# Reading the interface between a minibinder and a UspA domain

The target is a UspA domain protein from Desulfurococcaceae, and the binder is a 71-residue minibinder.

Target sequence: MAYKEAPTYEISFMFRRILVPIDGSENSLKALDLAADLAKHYGSHVTVIFAKPKGYNADFKPLEKARKRIENKGIDAEFKELEFDPAENSTAGKILEEIVNGNYDLVVMGARGRTLSSEITIGSKALSIASNSPVTVIIVR

Starting binder: SNLRFDLGDYIVILISDRYVLIFQGDRMVIYDLEDDEELEFIGKDIGGPANVTPESIKRIKELVKEWLEAQ

Co-folded model of the target and the binder:
Amino acid sequence: MAYKEAPTYEISFMFRRILVPIDGSENSLKALDLAADLAKHYGSHVTVIFAKPKGYNADFKPLEKARKRIENKGIDAEFKELEFDPAENSTAGKILEEIVNGNYDLVVMGARGRTLSSEITIGSKALSIASNSPVTVIIVR
Amino acid sequence: SNLRFDLGDYIVILISDRYVLIFQGDRMVIYDLEDDEELEFIGKDIGGPANVTPESIKRIKELVKEWLEAQ
């Protein structure tokens, strides 16, 4: 055996309330997988959100995909749709409002939304949120 | 069961079969064992990303493997 078990607890406070913005893309669902793993380990409450612009096509259901992704993981999760007027706000702006107005310790999100590439490029929404968030942001590529 | 171990400069926590938390003082990084890469971490409440050398990553992966095989 090449290690000593360390019973330290000083970081667990940052994993109590986790926000996961999703848009139904695989990249956003990978971010949800990480949040679920953290929640299983630390007993976190996970809030999954979809920022829905008015006029959005109802045939696409990102939150249903998110529910299916984590339904068997036995974690404490809630799912919220946040509607906004794209003439007055943006997806990133609506998510930042939730971060500011909520009581979250951590944001976990995808680097890319519905892009065609899986390269290490961070999309404009993820960059805007990470740069302006008052809460720590983990970006999943 | 929770894997937590002290590697001198690092405290390492295995949170699932895929993800490892690596702490260096008040700095942290999350390592993806499947994609073999560090996740981007922008901390507002801690000292930023941990500085983990390639040698330390190799050692951490070996310890995780040994621990998983012992379970």

The site spans the target's N-terminal loop, including Y3, Y9 and I11; a helix bearing K30, L34, D37, L38, H41 and Y42; and a strand from V137 to V140. The structures and binding effects described here come from prediction rather than measurement. Each trial starts from the best design so far and is compared with it.

## The binder's sheet and the target's N-terminal region

Q: Does M28I make a better binder than the starting design?

A: No, it is predicted to be a poorer binder. M28, on binder strand 4, rests against target M14 and F15, whereas the variant cannot be placed reliably. Isoleucine is shorter and branches near the backbone, so it may fit this spot less easily. M28 stays.

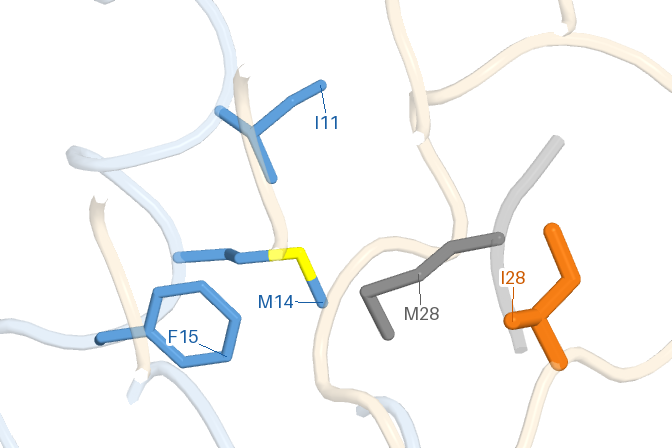
M28I overlaid on the earlier pose near target I11, M14 and F15, with the old side chain gray, the new one orange and target residues blue. Dashes in these pictures mark polar contacts in a single prediction; some don't hold up in repeat predictions, and the text doesn't count them.

Q: Would F23Q disrupt binding to the target?

A: No, it enhances predicted binding. Both side chains, on binder strand 3, touch target I11. Elsewhere, binder I15 gains target Y42 and binder M28 gains target I11, while binder L21, I30 and K44 lose contacts. The slimmer, polar glutamine may let its neighbours settle differently. F23Q is carried forward.

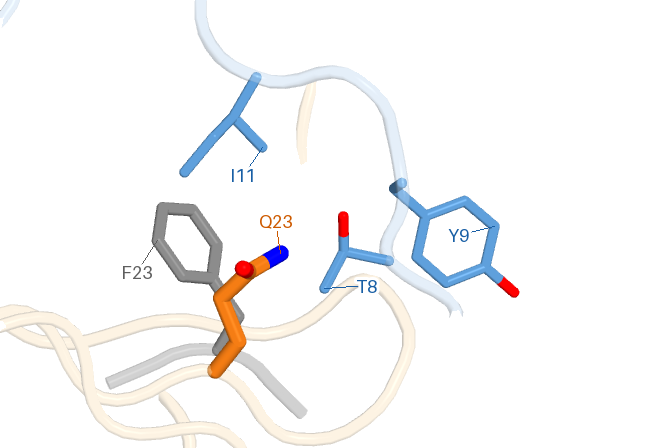
F23Q beside target T8, Y9 and I11.

Q: Does binding rise after M28W?

A: No, predicted binding falls sharply. The binder's methionine now lies against target I11 and M14, and tryptophan leaves no trustworthy model of the complex. Its rigid double ring is probably too bulky here, and the replacement is dropped.

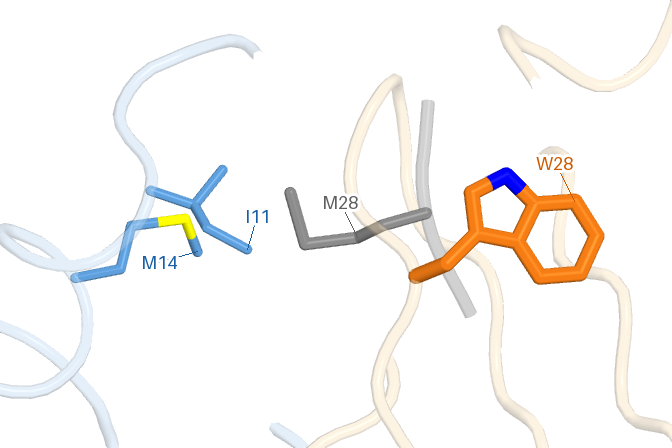
M28W overlaid on the earlier pose, with target I11 and M14.

## Around the target's helix

Q: Is the variant with F5W and I15M worse at binding than the best design so far?

A: Yes, it is predicted to be worse. Binder position 5, on strand 1, meets target Y3 with either ring. I15, on binder strand 2, spans target D37, L38, H41 and Y42, but methionine keeps only L38, and binder Y19 loses target D37. Thinner packing on the helix is a plausible cause, though the replacements are not separated. Neither is kept.

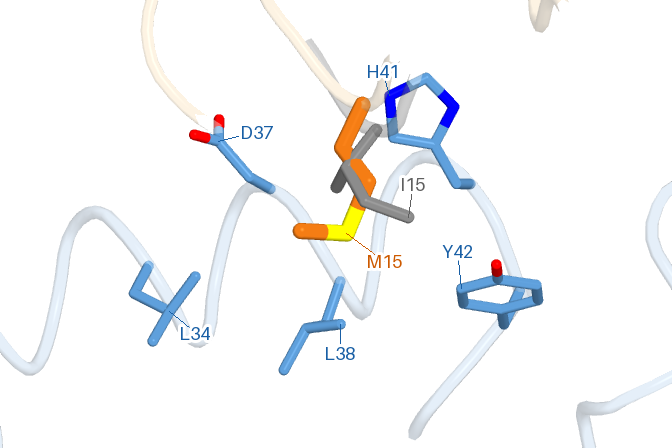
I15M with target L34, D37, L38, H41 and Y42.

Q: Is I15K an improvement over the best design so far?

A: No, it is a large step backward in predicted binding. Isoleucine's broad contact with the target helix gives way to an uncertain placement. Although acidic target D37 is nearby, burying a charge beside target L38 and Y42 probably costs more than any pairing returns. The binder keeps I15.

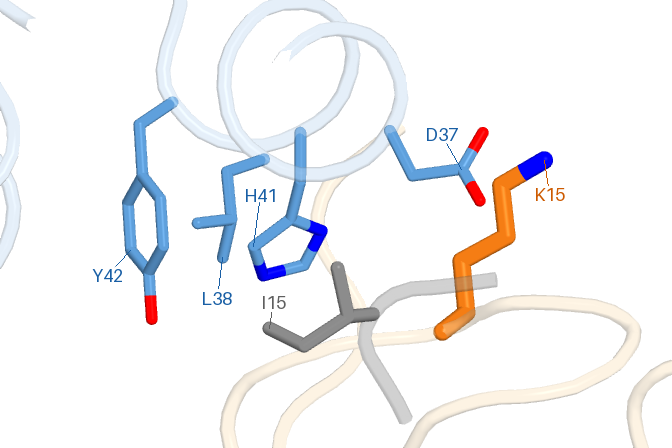
I15K with target D37, L38, H41 and Y42.

Q: Is binding preserved, improved or reduced following S16A and L39W?

A: Greatly reduced, in the prediction. S16, on binder strand 2, hydrogen-bonds to target D37, and L39, on binder strand 5, touches target I138. The variant has no dependable bound arrangement. Alanine lacks the bonding hydroxyl and tryptophan may crowd the interface, so either could be responsible. Both are set aside.

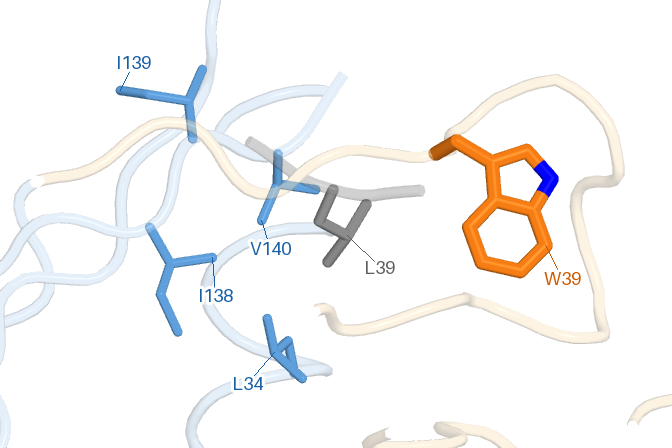
L39W overlaid on the earlier pose, with target L34, I138, I139 and V140.

Q: Is the L21V version a better binder than the best design so far?

A: No, it is modelled as a poorer one. Leucine, on binder strand 3, reaches target I11 and F15, while valine only grazes target L38 and Y42. Neighbouring contacts shift too, with binder I15 losing target Y42. Valine seems too short to fill this hydrophobic space, and L21 remains.

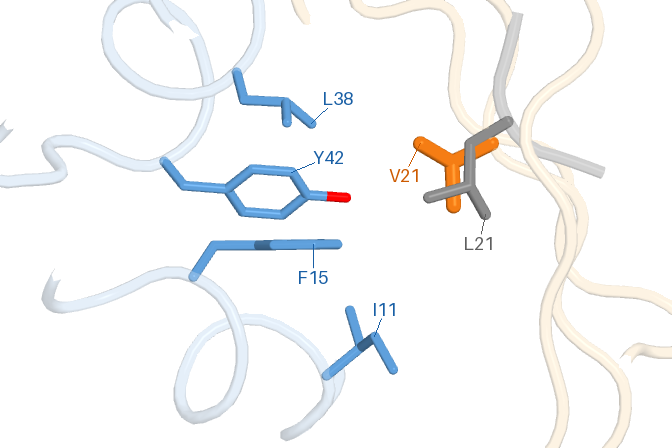
L21V among target I11, F15, L38 and Y42.

Q: Would L39I disrupt binding?

A: No, it greatly enhances computed binding. Binder residue 39 switches from target I138 on the strand to target L34 on the helix, and binder F41 gains target F15. Leucine and isoleucine are the same size, so the benefit probably comes from shape, perhaps helped by isoleucine's preference for strands. L39I is carried forward.

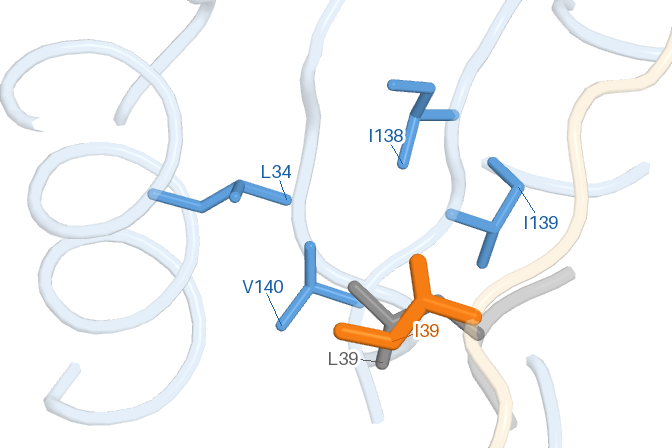
L39I with target L34, I138, I139 and V140.

## Binder strand 2 and its surroundings

Q: Does binding rise after D6K and I13E?

A: Yes, it is predicted to rise. On binder strand 2, I13 only brushes target H41 and Y42, whereas glutamate hydrogen-bonds to both and lies against H41. On binder strand 1, D6 skims target A2, and lysine finds no stable partner in this model. A carboxylate suits the polar groups of histidine and tyrosine, which may explain the gain, but this trial does not isolate it. Both replacements are kept.

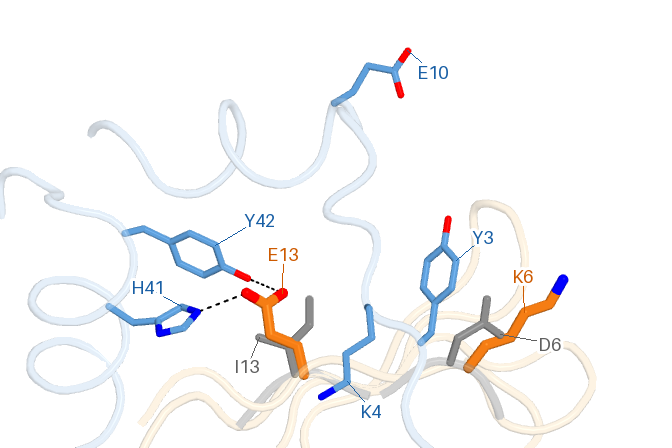
I13E and D6K with target Y3, K4, E10, H41 and Y42.

Q: Is the variant with I11F and I15L worse at binding than the best design so far?

A: Yes, far worse by prediction. On binder strand 2, position 11 trades target Y9 for target K4. Leucine at binder position 15 keeps target H41 and Y42 but loses D37 and L38. Its different branching may cover the helix less well, although the larger ring at position 11 could also contribute. Neither is kept.

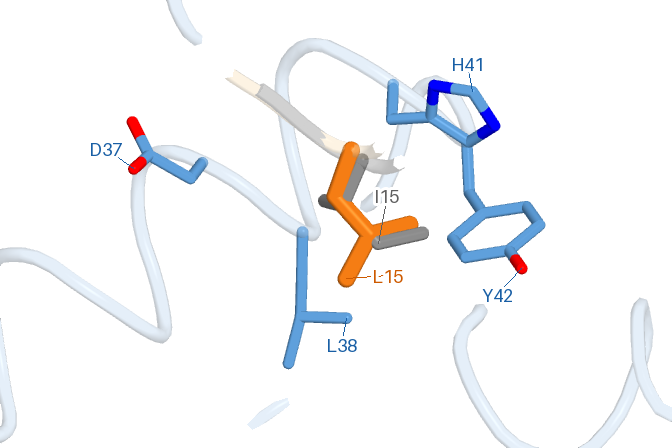
I15L facing target D37, L38, H41 and Y42.

Q: Are E13K and E66Q together an improvement over the best design so far?

A: No, they are a predicted step backward. Binder E13 loses its hydrogen bonds to target H41 and Y42, and the lysine merely grazes target I11. E66, on the binder's helix, has only a faint contact with target M1, and glutamine has no lasting one. The lost hydrogen bonds are the likelier cause, though E66Q cannot be excluded. Both glutamates stay.

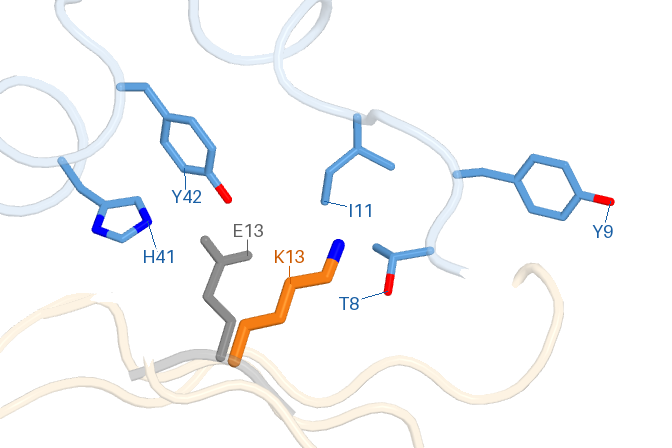
E13K with target T8, Y9, I11, H41 and Y42.

Q: Is binding preserved, improved or reduced following I11Y and M28F?

A: Preserved, according to the prediction. Binder position 11 moves from target Y9 to P7. Phenylalanine at binder position 28 keeps target I11 but not M14, and binder Q23 loses target I11. A single ring seems tolerable where isoleucine and tryptophan fare poorly, unless the two replacements offset each other. The pair is not adopted.

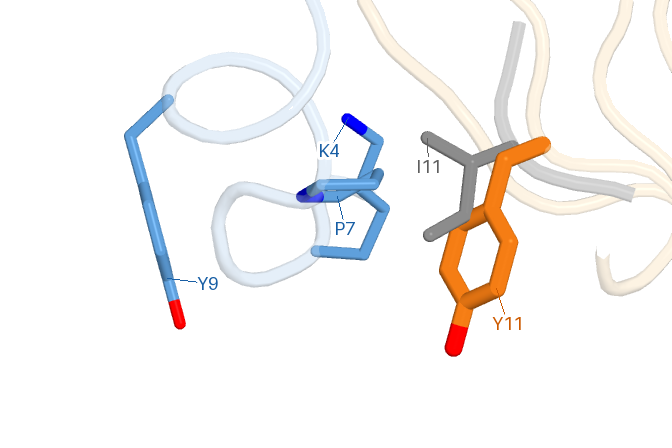
I11Y near target K4, P7 and Y9.

## The strand pairing and the wider sheet

Q: Do E40I and F41I make a better binder than the best design so far?

A: Yes, this is predicted to be the better binder. On binder strand 5, position 40 keeps its backbone hydrogen bond with target I139. Binder F41 touches target F15, T136 and I138, while isoleucine keeps only I138, and binder E38 gains a backbone hydrogen bond to target R141. Two β-branched residues may steady the strand pairing enough to outweigh the lost packing. Both are carried forward, with neither credited alone.

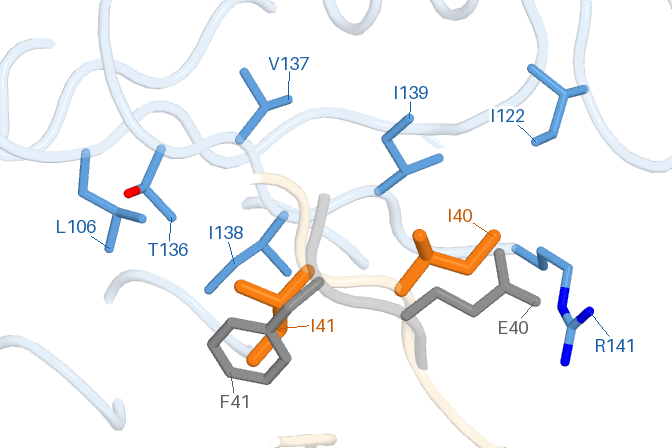
F41I and E40I with target T136, V137, I138, I139 and R141.

Q: Would Y19F and E66Y disrupt binding?

A: No, modelled binding looks undisturbed. Either ring at position 19, on binder strand 3, lies against target L34 and D37, suggesting that the hydroxyl is dispensable. Binder position 66 loses its light touch on target M1 and A2. Binder L3 and W67 lose target Y3, while binder L21 gains target I11. The best design so far is unchanged.

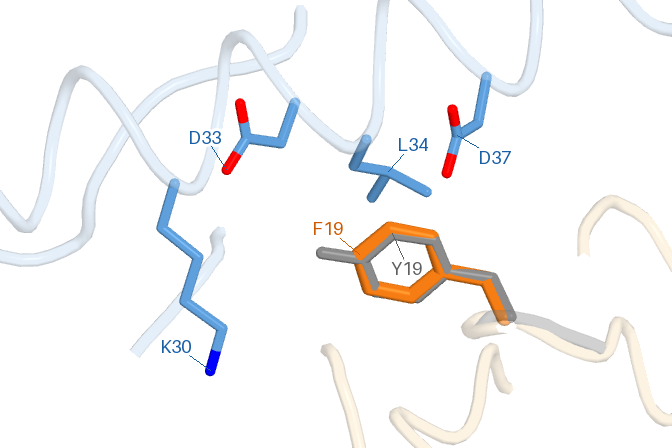
Y19F beside target K30, D33, L34 and D37.

Q: Does binding rise after I15L and D26F?

A: No, it is expected to fall. Leucine at binder position 15 holds target L38, H41 and Y42 but again misses D37. Position 26, in a binder loop, has no stable target contact before or after. Binder R4 and I11 also lose target A6 and Y9, respectively. A second decline involving leucine suggests that isoleucine's shape matters, although I15L is never tested alone. Both are dropped.

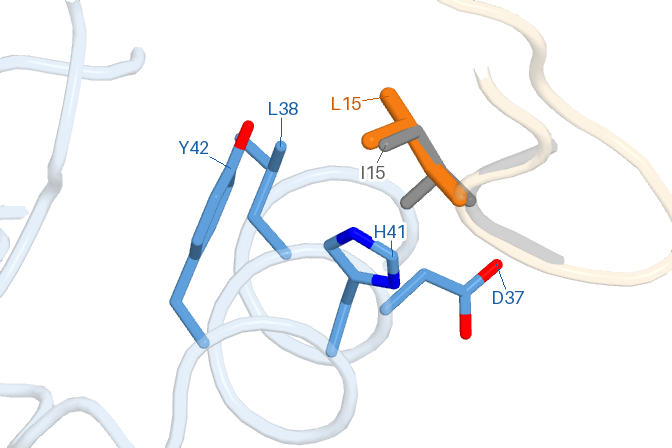
I15L with target D37, L38, H41 and Y42.

Q: Is the binder's I11V variant worse at binding than the best design so far?

A: No, they are comparable in the prediction. This strand 2 side chain exchanges target Y9 for target Y3. One aromatic partner in the loop may simply substitute for another. The binder keeps isoleucine.

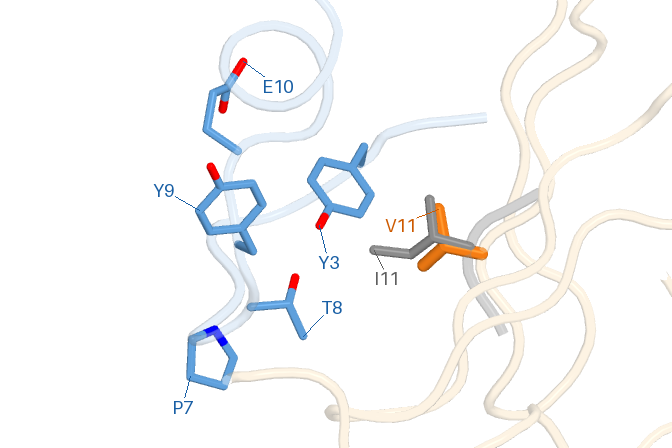
I11V with target Y3, P7, T8, Y9 and E10.

Q: Is the variant with R4P and I39G an improvement over the best design so far?

A: No, it is a large predicted step backward. R4, on binder strand 1, touches target A6, and binder I39 sits against target L34 and V140. The variant cannot be positioned with confidence. Proline removes a backbone hydrogen-bond donor and glycine removes a hydrophobic side chain, so either could unsettle its strand. Neither is kept.

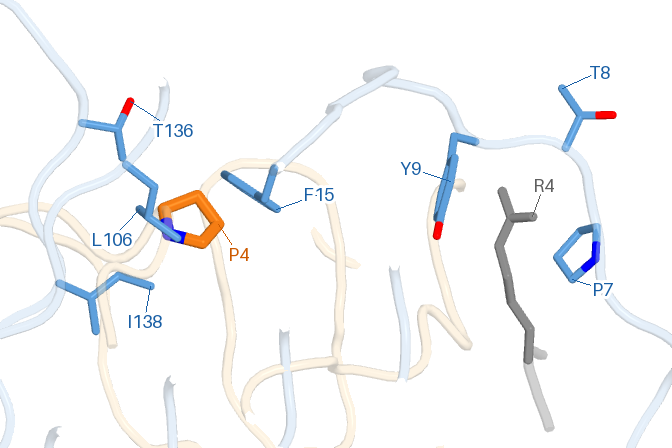
R4P overlaid on the earlier pose, with target residues including P7, T8, Y9 and F15.

## The interface as a whole

The best design overall carries D6K, I13E, F23Q, L39I, E40I and F41I. It is predicted to bind far better than the start, and its interface is modelled with confidence.

Final binder: SNLRFKLGDYIVELISDRYVLIQQGDRMVIYDLEDDEEIIIIGKDIGGPANVTPESIKRIKELVKEWLEAQ

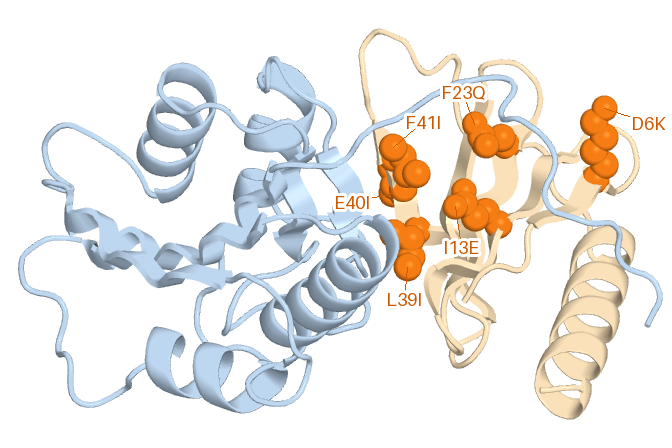
The whole final complex, with the target pale blue, the binder pale orange and side chains that differ from the start as orange spheres.

Against the target helix, the predictions favor closely fitted hydrophobic side chains bordered by hydrogen bonds. Binder I15 covers target D37, L38, H41 and Y42, and every variant that replaces it fares worse. Beside it, binder E13 bonds to target H41 and Y42, and binder S16 to target D37. Binder position 19 appears to accept either tyrosine or phenylalanine.

Along the target strand, they favor β-branched residues. Isoleucine at binder position 39, touching target L34 and V140, gives the clearest single gain, while binder I40 and I42 pair through their backbones with target I139 and V137. Toward the target's N-terminal region, they favor leucine over valine at binder position 21, glutamine over phenylalanine at 23, and methionine or possibly phenylalanine at 28. Binder position 11 takes valine about as well as isoleucine.

The predictions argue against lysine at binder position 15, a shortened side chain at 21, and isoleucine or tryptophan at 28. With less certainty, because the evidence comes from paired replacements, they also disfavor lysine at 13, loss of the hydroxyl at 16, proline at 4, and tryptophan or glycine at 39.